The target is the rhodanese domain of ubiquitin carboxyl-terminal hydrolase 5 from Saccharomyces cerevisiae.

Target sequence: HGDALLLIDVRPRSEFVRAHIKCKNIICIDPASFKDSFTDQQIESVSLITSPHSDITFFSNRDKFKFIILYTDTQLHNNFQQRQTRILAKILSQNSVIKPLSGTKILILENGFSNWVKLGGAYQS

Starting binder sequence: SLEERRQRAIERAEDELEKIAPILDGITTVPPSIAGLQLTASNLIALLERTDLTEAELRRAIEEAEAFADEVEAN

Here is the predicted structure of the unmutated complex.
Amino acid sequence: HGDALLLIDVRPRSEFVRAHIKCKNIICIDPASFKDSFTDQQIESVSLITSPHSDITFFSNRDKFKFIILYTDTQLHNNFQQRQTRILAKILSQNSVIKPLSGTKILILENGFSNWVKLGGAYQS
Amino acid sequence: SLEERRQRAIERAEDELEKIAPILDGITTVPPSIAGLQLTASNLIALLERTDLTEAELRRAIEEAEAFADEVEAN
Repeated sequence: HGDALLLIDVRPRSEFVRAHIKCKNIICIDPASFKDSFTDQQIESVSLITSPHSDITFFSNRDKFKFIILYTDTQLHNNFQQRQTRILAKILSQNSVIKPLSGTKILILENGFSNWVKLGGAYQS
Repeated sequence: SLEERRQRAIERAEDELEKIAPILDGITTVPPSIAGLQLTASNLIALLERTDLTEAELRRAIEEAEAFADEVEAN
């Protein structure tokens, strides 16, 4: 039983703090904190090093979720965030050395946070 | 019993997520409408699994989860 869905917000933490999708199981991974050569171990040890303990705990338990949905913002000038979001999805699905995610479906939310809000999706600060 | 209703409501929400999984096979993106269903189901499961709810809170959570499952199954 337990948790079915983990959200990963792939925007700068300042944007996350200002507003993010309303979800109990949500974490923020800064798009500037990783690169395409990272493994899931390096996401834990480098990207999350300064993150709140709840984020670290949710990420360490990523294999317990049925779905992981990544999102960023797709407005103009967010090409880096979009690229990093695809890179992170690839790391989690293909470059996981600590926790292979064979039982977990990894998805990217279409059109990002701004579109979610435009369509009436719930968010919080 | 109330416990039996709680367990069945959890199972129905999990079943809705299981029905979504094959729809997303081979797909790397998800539209907001489907993500919304996933989020609602996940939140209801988490709520129903809490051990610190009053009976009134648990009854409301069960009713909400049953209404969700009924609505999804009607489509």

All structures and rankings here come from computed predictions, not from measurements.

## Mutant 1: V30W, N43D

Binder loop residue V30 rests against target I69 and L107 and shares backbone hydrogen bonds with I108 and E110. Binder N43, in helix 2, grazes target K24. The mutant scores far below the starting design. No reliable complex emerges; tryptophan may be too large for the valine's site, though N43D could contribute.

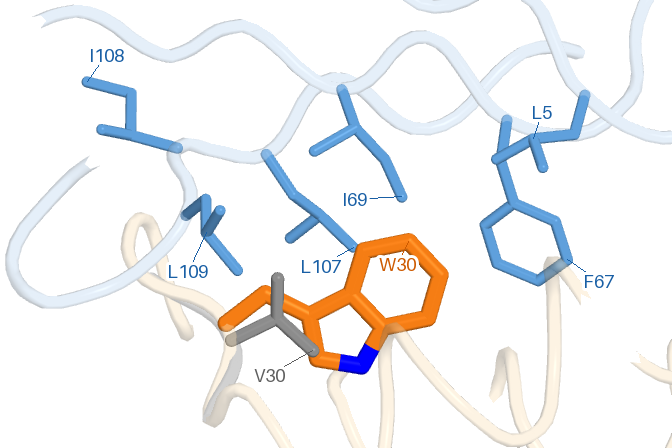
V30W, with the old side chain gray, the new one orange and target residues, including I69 and L107, blue. Only one of the repeated predictions is pictured each time, with dashes for its possible hydrogen bonds; the text counts only contacts that most of the models share.

## Mutant 2: E18A, L24P

In binder helix 1, E18 forms a salt bridge with target K66, while L24 contacts target F67 and hydrogen-bonds through its backbone to K105. The pair is predicted to impair binding. Neither new residue holds a contact. Alanine cannot form the bridge, and proline may distort the helix.

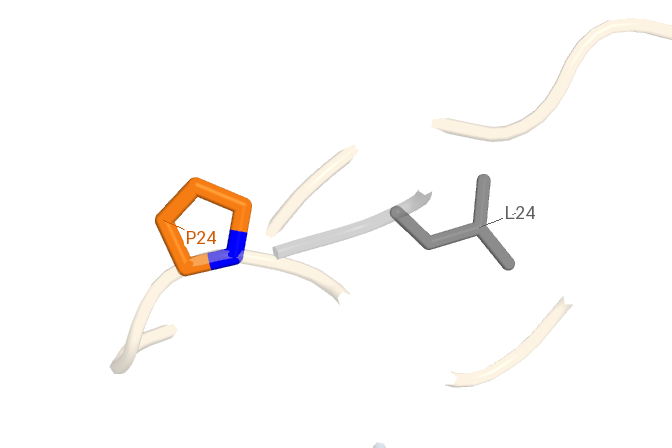
L24P, with the old binder superimposed on the new pose and no target residue near enough to show.

## Mutant 3: P32W, E49Q

In binder helix 2, P32 nestles against target L109, W116 and L119, and E49 touches target H1. This mutant falls far below the running best. Q49 keeps its contact, but W32 loses target L109, and the binder loop loses contacts with target K105 and E110. The bulky indole probably displaces the loop.

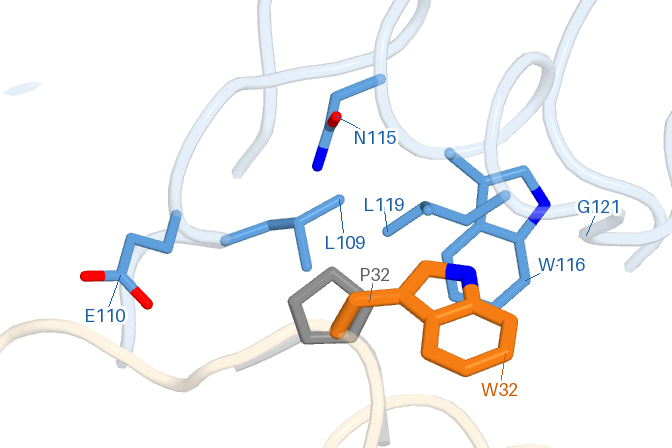
P32W beside target L109, W116 and L119.

## Mutant 4: P31K, G36T

Binder loop residue P31 leans on target E110, and G36 in helix 2 skims target W116. The substitutions are predicted to impair binding severely. Both new residues make only marginal contact, and binder I27 loses its backbone hydrogen bond to target K105. Other contacts appear, however, leaving the size of the drop unexplained.

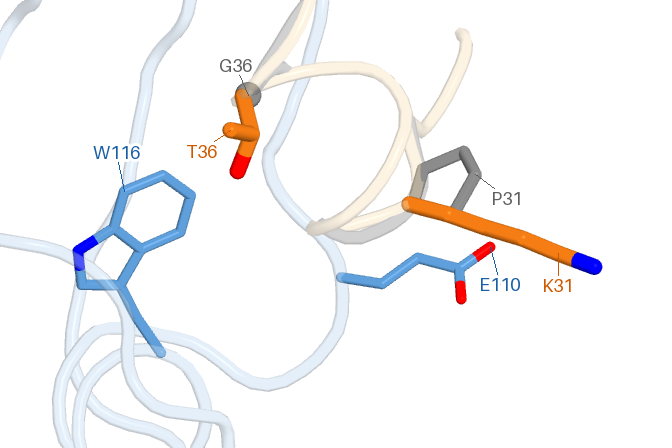
P31K and G36T near target E110 and W116.

## Mutant 5: I27D, G36E

The backbone of binder loop residue I27 bonds to target K105, while binder G36 has little contact with target W116. Predicted binding is essentially unchanged. D27 keeps the bond, which needs no particular side chain, and E36 lies against target W116, so position 36 apparently has room for more than glycine.

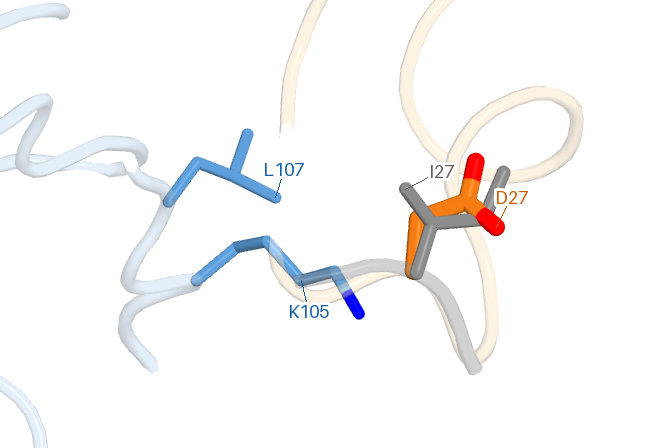
I27D beside target K105 and L107.

## Mutant 6: P31I, A35G

Binder P31 contacts target E110, and A35 in helix 2 just reaches target I69, L109 and W116. The mutant scores far below the running best and has no dependable pose. Losing proline may loosen the loop and glycine may weaken the helix, but their effects cannot be separated.

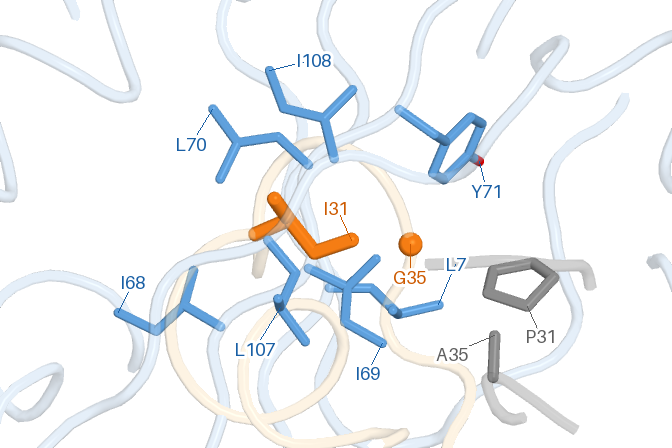
P31I and A35G overlaid on the earlier pose, near target I69, L107 and I108.

## Mutant 7: L24M, L39D

Binder L24 contacts target F67 and K105; L39, in helix 2, sits among target L5, C23 and W116. Predicted binding is greatly impaired, and the binder's placement becomes uncertain. Methionine is a conservative exchange, so the likelier cause is aspartate's charge in a hydrophobic site.

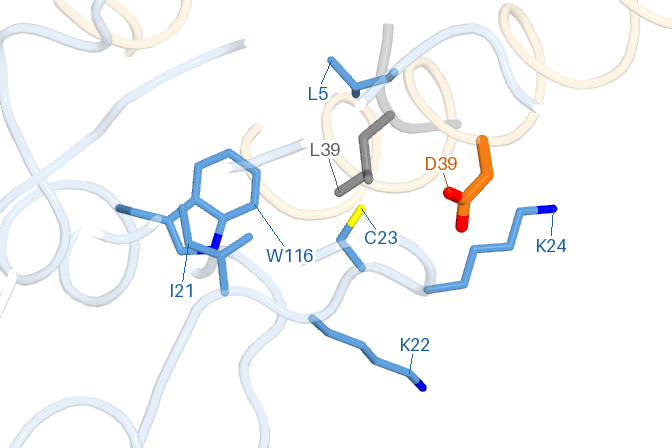
L39D among target L5, C23 and W116.

## Mutant 8: I27E, E49N

Binder I27 offers a backbone hydrogen bond to target K105, and binder E49 touches target H1. The mutant scores above the running best, and both substitutions carry forward. E27 only brushes target I106 and L107, as N49 does H1. Target K105 trades its bonds to the binder backbone for a salt bridge with binder D25, and binder T29 settles against target I108 and E110. The gain may therefore be indirect.

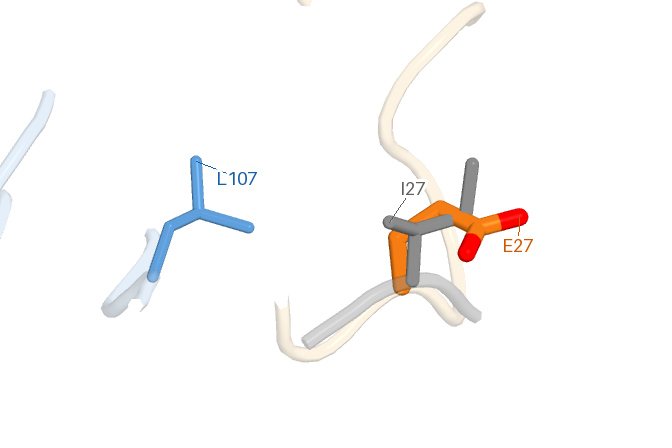
I27E beside target L107.

## Mutant 9: T28L, V30Y

Binder T28 and V30 pair with the target backbone at I108, and V30 also engages target I69, L107 and E110. A large impairment of binding is predicted, with no trustworthy complex. As with V30W, an aromatic ring may pry the backbones apart, although neither substitution is tested alone.

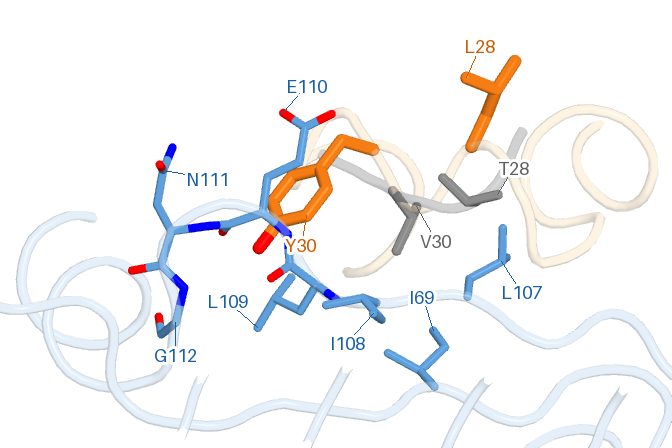
V30Y and T28L overlaid on the earlier pose, near target I69, L107, I108 and E110.

## Mutant 10: E16V, L39V

Binder E16, in helix 1, has no lasting target contact, whereas L39 meets target L5, C23 and W116. Together the substitutions are predicted to improve binding, and both join the running best. V16 remains uninvolved. V39 keeps target L5 and W116 and exchanges C23 for L7 and I21. Binder A21 reaches target F67, and binder N43 bonds to the backbone of target K22. The shorter residue at 39 plausibly lets the helix seat more closely.

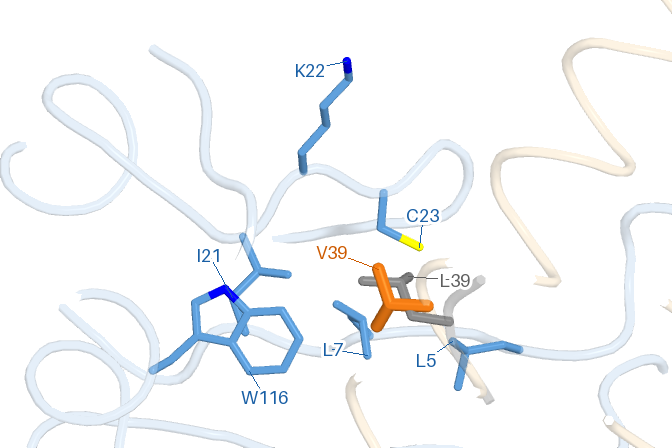
L39V among target L5, L7, I21 and W116.

## Mutant 11: E14D, D25A

Binder E14, in helix 1, lacks a stable target partner, while loop residue D25 pairs with target K105. The mutant scores about level with the running best, which stays. D14 gains a salt bridge to target K66, and the backbones of A25 and binder E27 bond to target K105. These may offset the lost bridge and reduced contact with target F67.

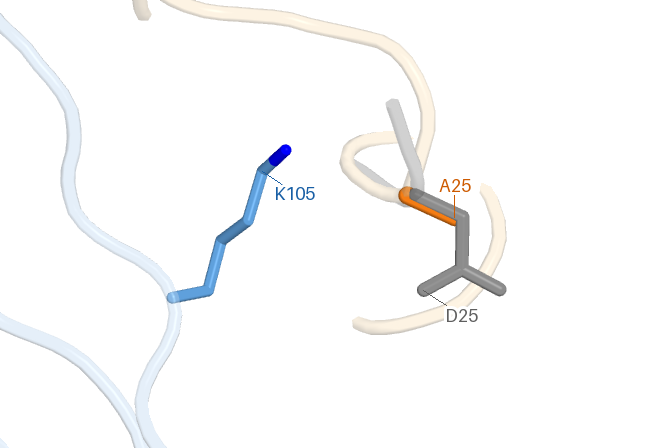
D25A beside target K105.

## Mutant 12: E27R, T29F

Binder E27 grazes target I106 and L107; binder T29 lies against target I108 and E110, hydrogen-bonding to the latter. Predicted binding hardly moves, and neither substitution is kept. R27 stays peripheral, suggesting that charge matters little there. F29 loses the hydrogen bond but adds contact with target R86, perhaps an even trade.

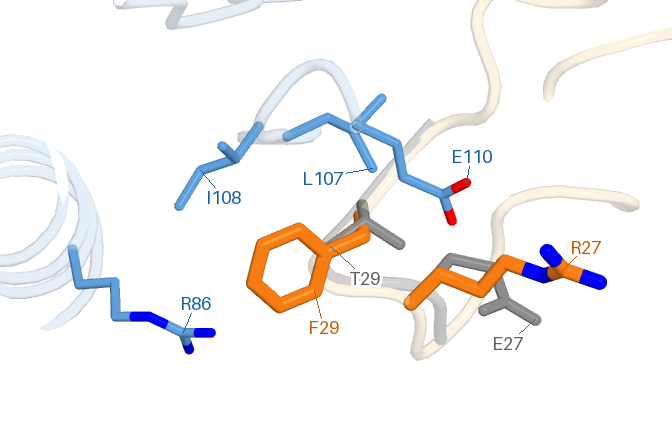
T29F and E27R near target R86, L107, I108 and E110.

## Mutant 13: V30I, V39I

Binder V30 fits against target I69 and L107, and V39 against target L5, L7, I21 and W116. The result scores below the running best. I30 retains the valine's contacts, I39 swaps target I21 for C23, and binder D25 loses its salt bridge. Even one extra carbon may crowd either site.

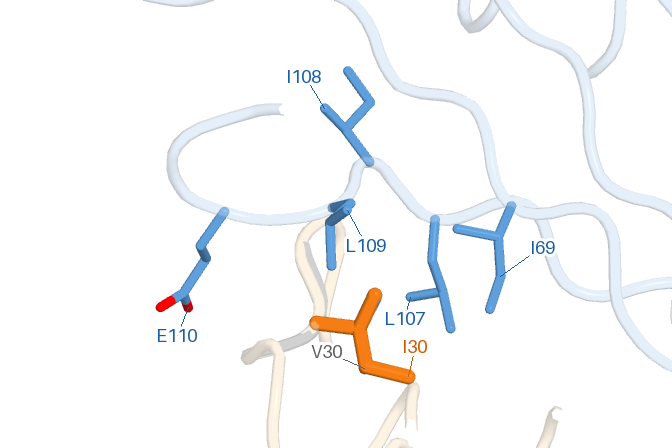
V30I beside target I69, L107 and I108.

## Mutant 14: D25Q, P31R

Binder D25 bridges to target K105, and binder P31 rests on target E110. No appreciable change in binding is predicted, so the running best stands. Q25 disengages and R31 only skims target L109 and E110, but a backbone bond from binder E27 to target K105 may compensate. Proline at 31 thus appears dispensable here.

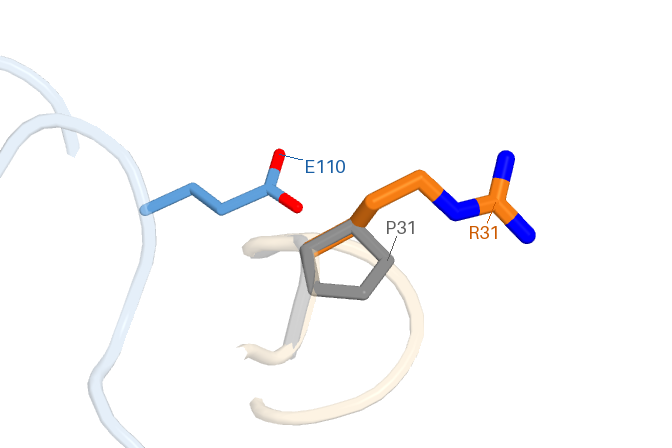
P31R beside target E110.

## Mutant 15: D25Y, Q38M

Binder D25 pairs with target K105, while Q38 in helix 2 lightly contacts target L5, F67 and I69. This mutant roughly ties the running best and is not kept. Y25 finds no steady partner, but M38 lies against target F67 and I69. That hydrophobic contact may balance the missing salt bridge.

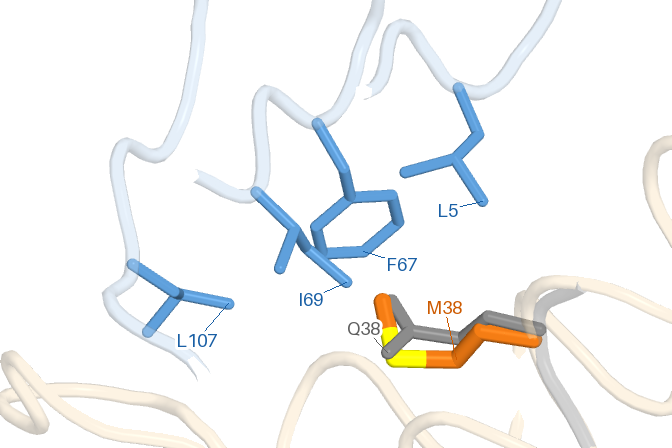
Q38M near target L5, F67 and I69.

## Mutant 16: P31I, A35R

Binder P31 touches target E110, and A35 sits just within reach of target I69, L109 and W116. The pair scores far below the running best, yielding no credible pose. Arginine probably fits poorly against this hydrophobic surface. The tolerance of P31R points toward position 35, but P31I accompanies both substitutions there and could itself be responsible.

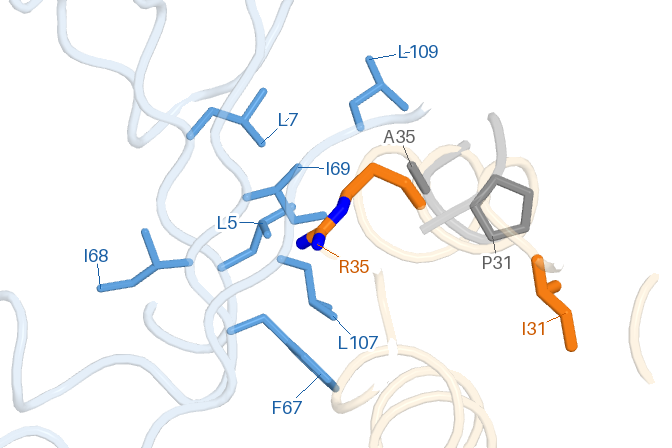
A35R and P31I overlaid on the earlier pose, near target L7, I69 and L109.

## What the predictions favor

The overall best is mutant 10, which carries E16V, I27E, L39V and E49N and scores far above the starting design.

Final binder sequence: SLEERRQRAIERAEDVLEKIAPILDGETTVPPSIAGLQVTASNLIALLNRTDLTEAELRRAIEEAEAFADEVEAN

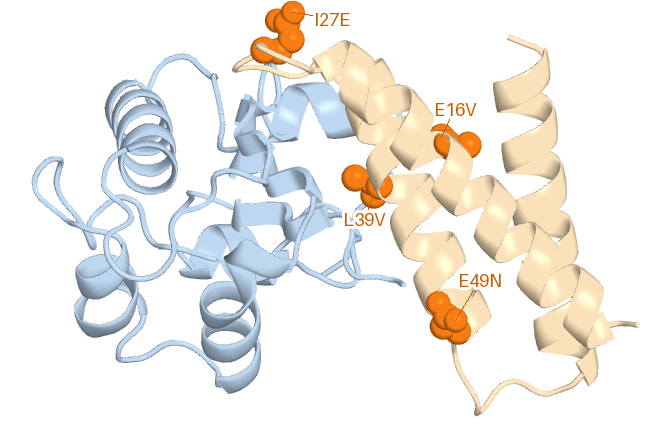
The final complex, with the target pale blue, the binder pale orange and the side chains changed from the start as orange spheres.

The predictions favor a binder loop whose backbone, at T28 and V30, pairs with target I108 and E110, supported by compact nonpolar side chains. Valine at binder position 30 suits target I69 and L107, proline at 32 suits target L109 and L119, and valine at 39 suits target L5, L7, I21 and W116. Alanine is the safest choice at 35. Around this core, binder A21 and L24 cover target F67, and binder N43 hydrogen-bonds to the target backbone at K22 and K24.

Binder positions 25, 27, 29 and 38 accept varied chemistry, while 31 and 36 give mixed results. The predictions argue against aromatic bulk at 30 or 32, charge at 39, isoleucine at both 30 and 39, proline at 24, and glycine or arginine at 35. Because every mutant pairs two substitutions, each single-position preference remains an inference.